Designing a minibinder against a CinA C-terminal domain

How does a small protein cover a surface where oily and charged side chains lie side by side? This is the problem posed by a site on the CinA C-terminal domain-containing protein from Mollicutes. Its helices and loops mix aromatic and aliphatic groups with many lysines, and burying the former must be weighed against stripping water from the latter.

The target sequence is MIDAEKYKTWVINKISSFFLIDCGDFMSLKKLVKLLIKTNLTISTCESFTGGLFSNLITNIKNSSKIFYGSFVCYQTIFKEDILNIDKQVIKKDGVISFECAKEMLIKTYKLTKTNIVVSFTGNAGPNSMENKPVGLAYIGVFYNNDIKVFKFKPKFVISRKFFKKRAIKFIVKKINQIVLF

The starting design, a 72-residue minibinder, is QAVYEFRVGRVEIVLIQDREDPDKWHLLLYPADDDDDDDDDNDDPRFVFTNFDPDNPRNMAAALRAIRLLNQ

In silico complex, binder last:
Amino acid sequence: MIDAEKYKTWVINKISSFFLIDCGDFMSLKKLVKLLIKTNLTISTCESFTGGLFSNLITNIKNSSKIFYGSFVCYQTIFKEDILNIDKQVIKKDGVISFECAKEMLIKTYKLTKTNIVVSFTGNAGPNSMENKPVGLAYIGVFYNNDIKVFKFKPKFVISRKFFKKRAIKFIVKKINQIVLF
Amino acid sequence: QAVYEFRVGRVEIVLIQDREDPDKWHLLLYPADDDDDDDDDNDDPRFVFTNFDPDNPRNMAAALRAIRLLNQ
Repeated sequence: MIDAEKYKTWVINKISSFFLIDCGDFMSLKKLVKLLIKTNLTISTCESFTGGLFSNLITNIKNSSKIFYGSFVCYQTIFKEDILNIDKQVIKKDGVISFECAKEMLIKTYKLTKTNIVVSFTGNAGPNSMENKPVGLAYIGVFYNNDIKVFKFKPKFVISRKFFKKRAIKFIVKKINQIVLF
Repeated sequence: QAVYEFRVGRVEIVLIQDREDPDKWHLLLYPADDDDDDDDDNDDPRFVFTNFDPDNPRNMAAALRAIRLLNQ
């Protein structure tokens, strides 16, 4: 049985004889933050399954305080209902892993923050399924220019909670760049 | 299940241990830091090498070719 750290080192050593290896970088998020600063577009977020990871990654970028207003981390259903005032009937009917919940998170956050852009994340990073819906299903919303778009995020490979959150963020950053530029 | 990530140029490389066989590992290649208007809404890897053995010359040759291709 191969130890996992030994396997990782083994692969890295082999590949590094041909290429330079870099561990971890969100270049598209850096580009987005620079764009928002240049265009003076403010952003706020409403995070469930991502647990504040998107906000954390934004604040790691120099000068992000010029455009990042803040975030709600609304992890449990009761937080969404009681603090954000999301309609209990929406959650009862559609669940929290839904288009409508992602949309309501945007609307309720926008009413409080009034930023140019609002982003919402709701979904299930696993390991257990929820609401009779598959593991690795998320709905990610973007409010911009008085318009709402909600994206279904369902990658074929459900690897880990951390990986799923990271990929969801990379996915929506690409979408936000497209929405703002075009 | 163990998962490791690293990057070569614009390519994100993911090593994932098989869920059922801990001695099997898979190599997944994703475009990273790429803002080419790619319509892949599902965030799927561009290349998948199942049961990847870095000492197998055919495994390594195929992976290196894919990494070079994705970095062009």

Every structure and every effect on binding described here is computed, not measured.

The starting binder lays its strands across the target's N-terminal helix and the region around target F157, F163 and R167, while its own helix meets target F18 and F19. Each candidate is made from the parent, meaning the best design so far, and is compared with it.

The first candidate changes Y to F at position 4, in the binder's first strand, and is computed to be favorable. The tyrosine rests against target A4, E5 and K8 and forms a hydrogen bond to E5. Phenylalanine keeps those neighbors without the bond, suggesting that the hydroxyl does not repay the cost of its partial burial. F4 is carried forward.

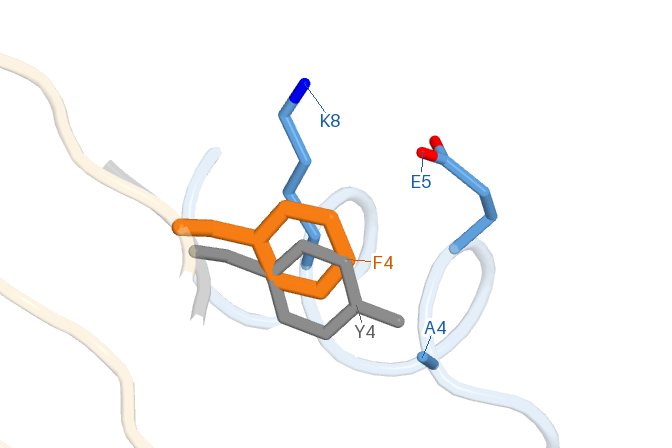
Y to F at position 4 beside target A4, E5 and K8, with the old side chain gray, the new one orange and target residues blue. The close-ups each come from a single predicted structure, whose polar contacts are dashed; the text goes by what most predictions agree on, which may be fewer bonds.

Changing L to K at position 28 and Y to R at position 30 sends computed binding sharply down. In the parent's third strand, L28 grazes target F157 and Y30 lies against target R167. The candidate cannot be placed reliably on the target. Added positive charge near an arginine is a plausible cause, though neither substitution is tested alone.

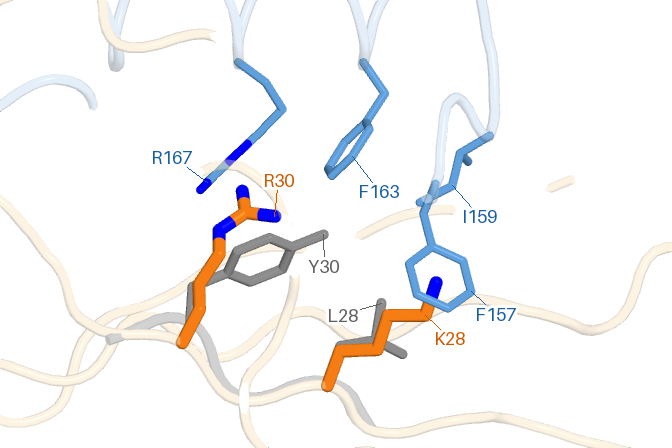
L to K at position 28 and Y to R at position 30, overlaid on the parent's pose near target F157, I159, F163 and R167.

With Q to G at position 1 and I to L at position 67, the design ranks lower. The binder's first residue loses a faint contact with target I159. In the binder's helix, leucine keeps the contact with target F19 and also reaches I15, while binder F52 leaves target V11. A local gain need not help the interface as a whole.

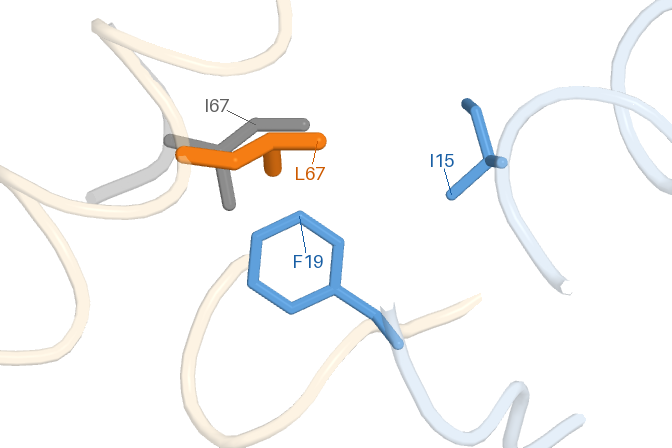
I to L at position 67, with target I15 and F19.

D to S at position 35, in the binder's aspartate-rich loop, is favored by the calculation. The aspartate has no stable partner, and serine only brushes target K174. Elsewhere, binder D33 gains contact with target K170 and binder E5 with target F163, although binder E12 approaches the like charge of target D25. The benefit may be indirect, with a less crowded run of charges settling more easily. S35 joins the parent.

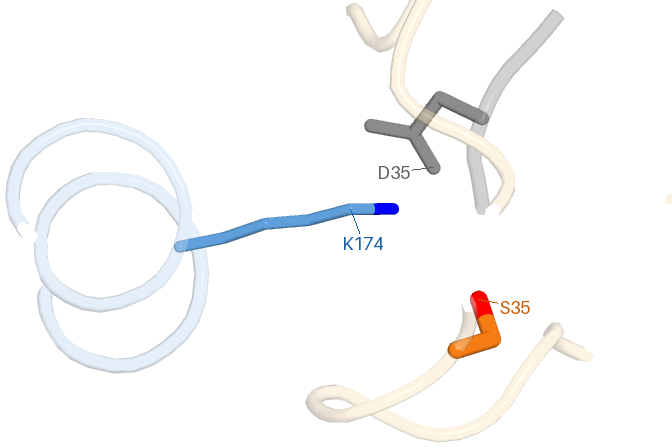
D to S at position 35 near target K174, with the old binder overlaid on the new pose.

Further along that loop, N to D at position 42 is computed to be unfavorable. Asparagine lightly touches target K154 and P155, and aspartate is just as peripheral beside K154 and F171. Binder E5 and Y30 lose target F163, and binder D33 loses target K170, so the extra charge may unsettle the loop and its neighbors.

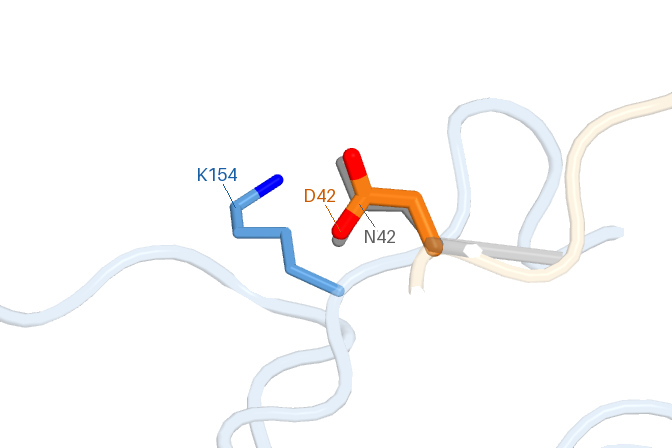
N to D at position 42, beside target K154.

On changing P to Y at position 54, the modelled interface deteriorates severely. This loop proline nestles against W10, V11 and K14 of the target helix, whereas the tyrosine variant has no dependable pose. Proline is compact and restrains the backbone, and a large aromatic replacement probably sacrifices both fit and loop shape.

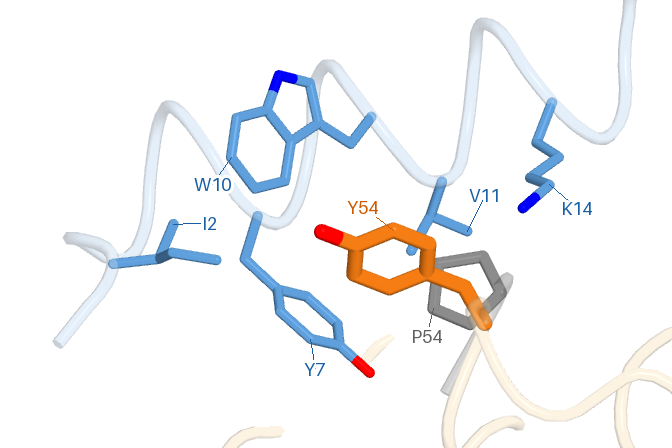
P to Y at position 54, among target I2, Y7, W10, V11 and K14.

A candidate combining F to L at position 4 with P to R at position 22 ranks lower. Leucine keeps target K8 and reaches I12, but gives up target A4 and E5. Arginine touches target M1 as the proline does, and the binder's acidic loop sheds some contacts. A broad ring may cover this helix better than leucine, but the paired change leaves that uncertain.

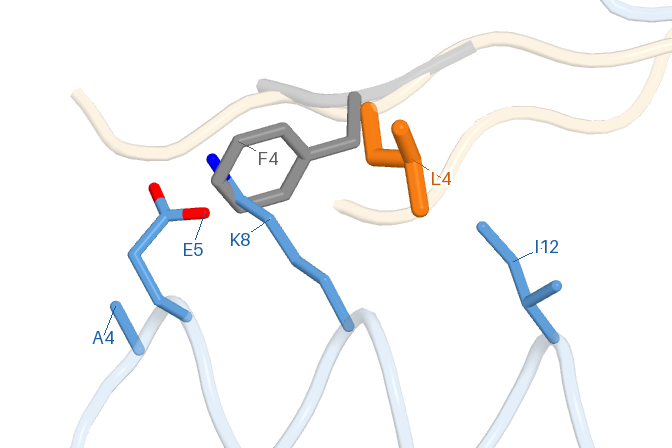
F to L at position 4, with target A4, E5, K8 and I12.

Y to E at position 30 is strongly disfavored by the calculation. In the current parent, the tyrosine lies against both F163 and R167 of the target. Glutamate could in principle pair with the arginine, yet no convincing complex emerges. The ring's flat surface seems more useful here than a charge, which also fits the earlier candidate carrying arginine at this position.

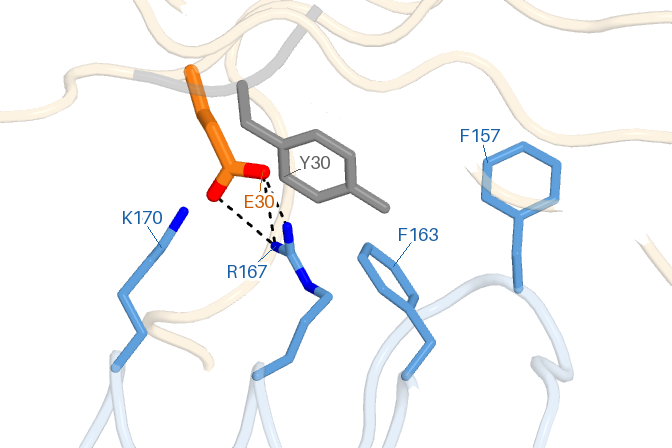
Y to E at position 30, with target F157, F163, R167 and K170.

When L to Y at position 15 accompanies F to W at position 52, computed binding goes far down. Binder L15, in the second strand, touches target Y7 and V11. Binder F52 also meets V11 and hydrogen-bonds to Y7 through its backbone. The candidate's placement is uncertain, but enlarging both side chains may overfill their shared space.

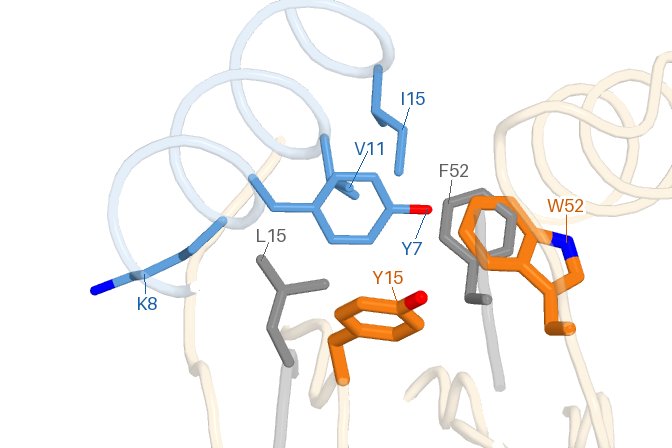
L to Y at position 15 and F to W at position 52, with target Y7, K8, V11 and I15.

E to W at position 5 together with L to F at position 64 ranks far lower. The parent's E5 contacts target F163 and forms a salt bridge with K166, while its L64 sits against target F18 and F19. No trustworthy pose remains. The missing charge, the added bulk at either site, or both could be responsible.

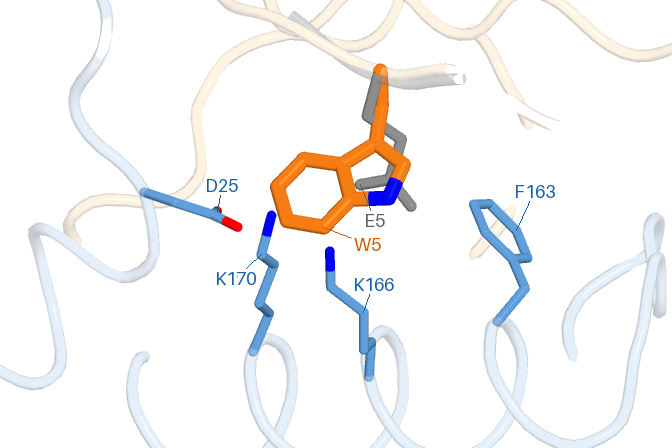
E to W at position 5, overlaid on the parent's pose near target D25, F163, K166 and K170.

The combination of E to M at position 12, D to E at position 23 and M to L at position 60 is computed to be highly unfavorable. Binder E12 pairs with target R167 and K170, binder D23 hydrogen-bonds to the backbone of target M1 and I2, and binder M60 touches target K14 and I15. Losing the salt bridges is a reasonable suspect, but the candidate has no reliable pose and the effects cannot be separated.

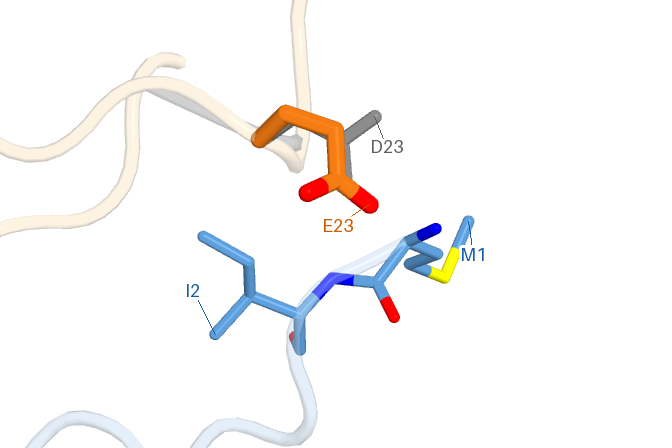
D to E at position 23, overlaid on the parent's pose beside target M1 and I2.

With D to G at position 43 and A to G at position 66, computed binding goes up. Binder G43 gives up a salt bridge to target R167 and only skims that residue, F153 and P155. Position 66, in the helix, has no lasting target contact either way. Binder D44 now meets target P155 and hydrogen-bonds to the backbone of F157, and binder D33 gains a bond to the backbone of target S28. Glycine may free the loop to fit better. Both substitutions are kept.

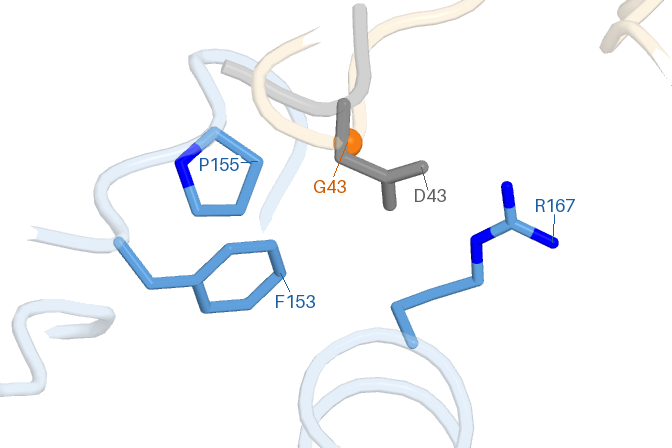
D to G at position 43, with target F153, P155 and R167.

D to Y at position 55 is disfavored by the calculation. This loop aspartate forms a hydrogen bond with target W10 and a salt bridge with K14. Tyrosine touches both residues but makes neither polar interaction, which suggests that extra surface cannot replace a well-placed carboxylate here.

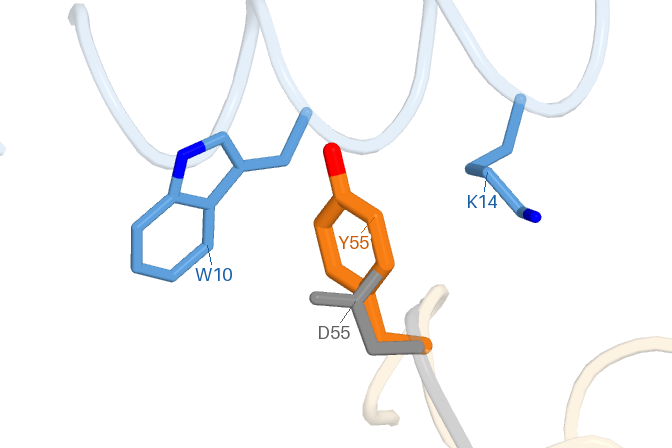
D to Y at position 55, beside target W10 and K14.

Changing D to N at position 33, D to A at position 34 and D to Y at position 37 makes the modelled interface deteriorate greatly. The parent's D33 hydrogen-bonds to target M27 and S28, its D34 pairs with target K31, and its D37 grazes target K174. In the candidate, N33 makes only glancing contacts, while A34 and Y37 engage target K174 and Q178. The loop apparently trades a specific polar anchor for a poorer resting place.

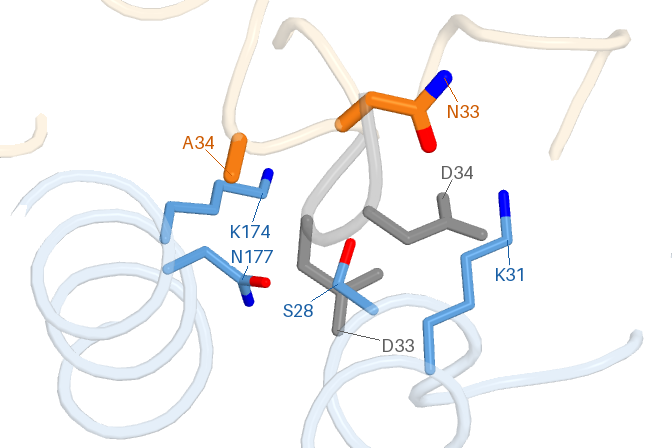
D to N at position 33 and D to A at position 34 near target S28, K31, K174 and N177, with the old binder overlaid on the new pose.

D to E at position 41 ranks lower. Aspartate just reaches target F171, whereas the longer glutamate forms a salt bridge with target K175. Meanwhile, binder D44 loses its hydrogen bond to the backbone of target F157. The new pairing may tug the loop out of place, though the contacts do not settle the cause.

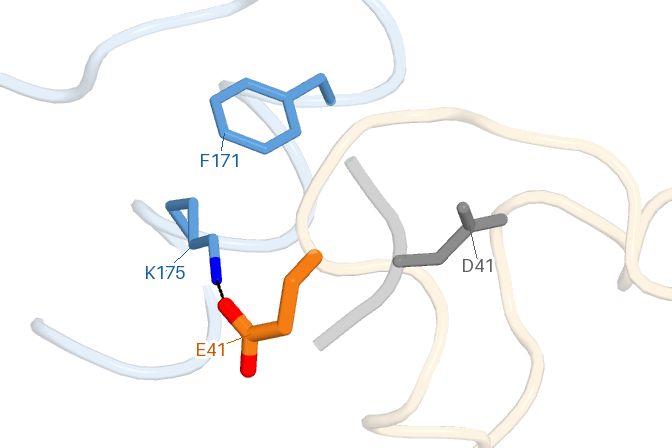
D to E at position 41, with target F171 and K175.

The candidate with I to A at position 16, R to A at position 19 and R to K at position 46 is computed to be favorable. Binder A16, in the second strand, still touches target I159. Position 19 loses its hydrogen bond to the backbone of target V158, and position 46 has no steady partner before or after. Binder E12 is no longer close to target D25, but binder D44 loses contacts, so the gain has no clear structural explanation. All three substitutions pass into the parent.

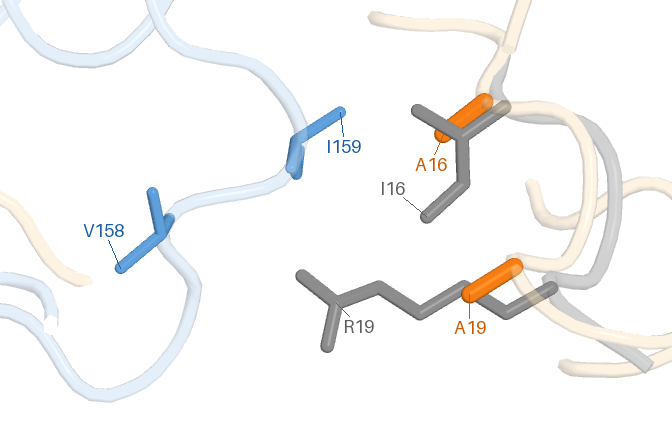
I to A at position 16 and R to A at position 19, beside target V158 and I159.

Combining V to I at position 8, D to L at position 33 and R to F at position 68 drives computed binding steeply down. Binder I8 keeps target F19 and I21, while binder F68 makes less contact with F19 than the arginine does. Binder L33 retains only target K170, losing F26 and the hydrogen bonds to M27 and S28. This again points to D33 as an anchor, without isolating it.

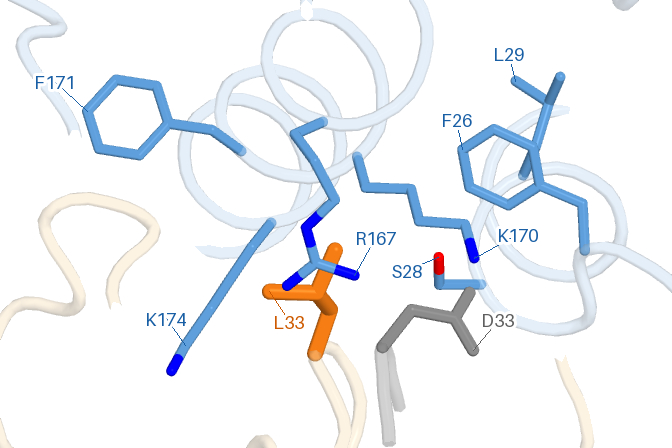
D to L at position 33, with target residues including F26, S28 and K170.

G to D at position 43 is computed to be unfavorable. Restoring aspartate recovers the closer contact with target F153 and the salt bridge to R167, and binder D41 gains a salt bridge to target K175. Because this reversal is made alone, it shows that the calculation prefers glycine here despite those pairings. Backbone freedom or reduced repulsion within the acidic loop could explain the preference.

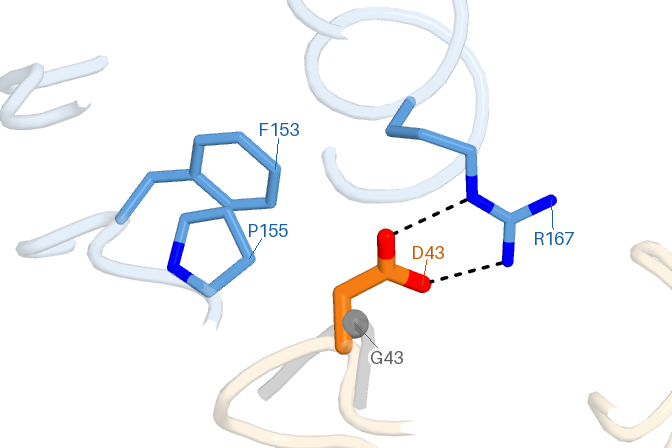
G to D at position 43, with target F153, P155 and R167.

The best design overall carries F4, A16, A19, S35, G43, K46 and G66. It ranks far higher than the starting design, and its interface is predicted with confidence.

Its sequence is QAVFEFRVGRVEIVLAQDAEDPDKWHLLLYPADDSDDDDDDNGDPKFVFTNFDPDNPRNMAAALRGIRLLNQ

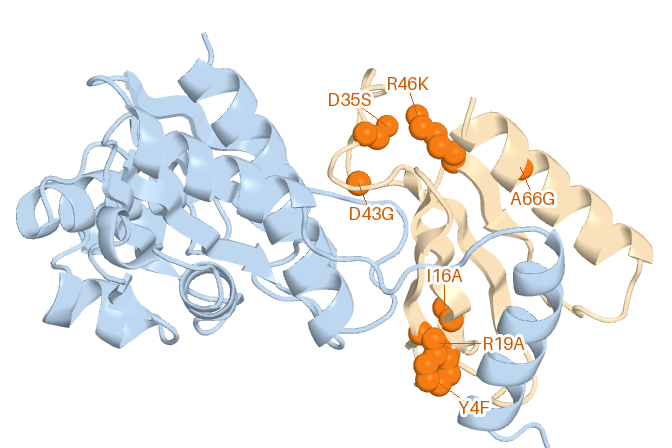
The whole final complex, with the target pale blue, the binder pale orange and side chains that differ from the start shown as orange spheres.

Against this target, the predictions favor a closely fitted nonpolar surface. Binder F4, F6, L15, W25, F52 and P54 cover the target's N-terminal helix, with phenylalanine preferred to tyrosine at position 4 and compact proline strongly preferred to it at 54. Binder V8, L64 and I67 gather around target F19. Binder L28, P45 and V48 meet target F157, and an aromatic Y30 on the binder spans target F163 and R167. Several of these roles rest on the modelled structure or on combined substitutions only.

The predictions also favor acidic side chains that have definite partners. The clearest case is binder D55 with target W10 and K14. Combined substitutions suggest keeping binder E5 for target K166, binder E12 for target R167 and K170, and binder D33 and D34 for target M27, S28 and K31. Elsewhere in the binder's acidic loop, the neutral residues S35, N42 and G43 each rank above aspartate. The changes to avoid, on these calculations, are enlarging residues that already fit, putting charge at position 30, and assuming that another salt bridge to this lysine-rich surface will raise predicted binding.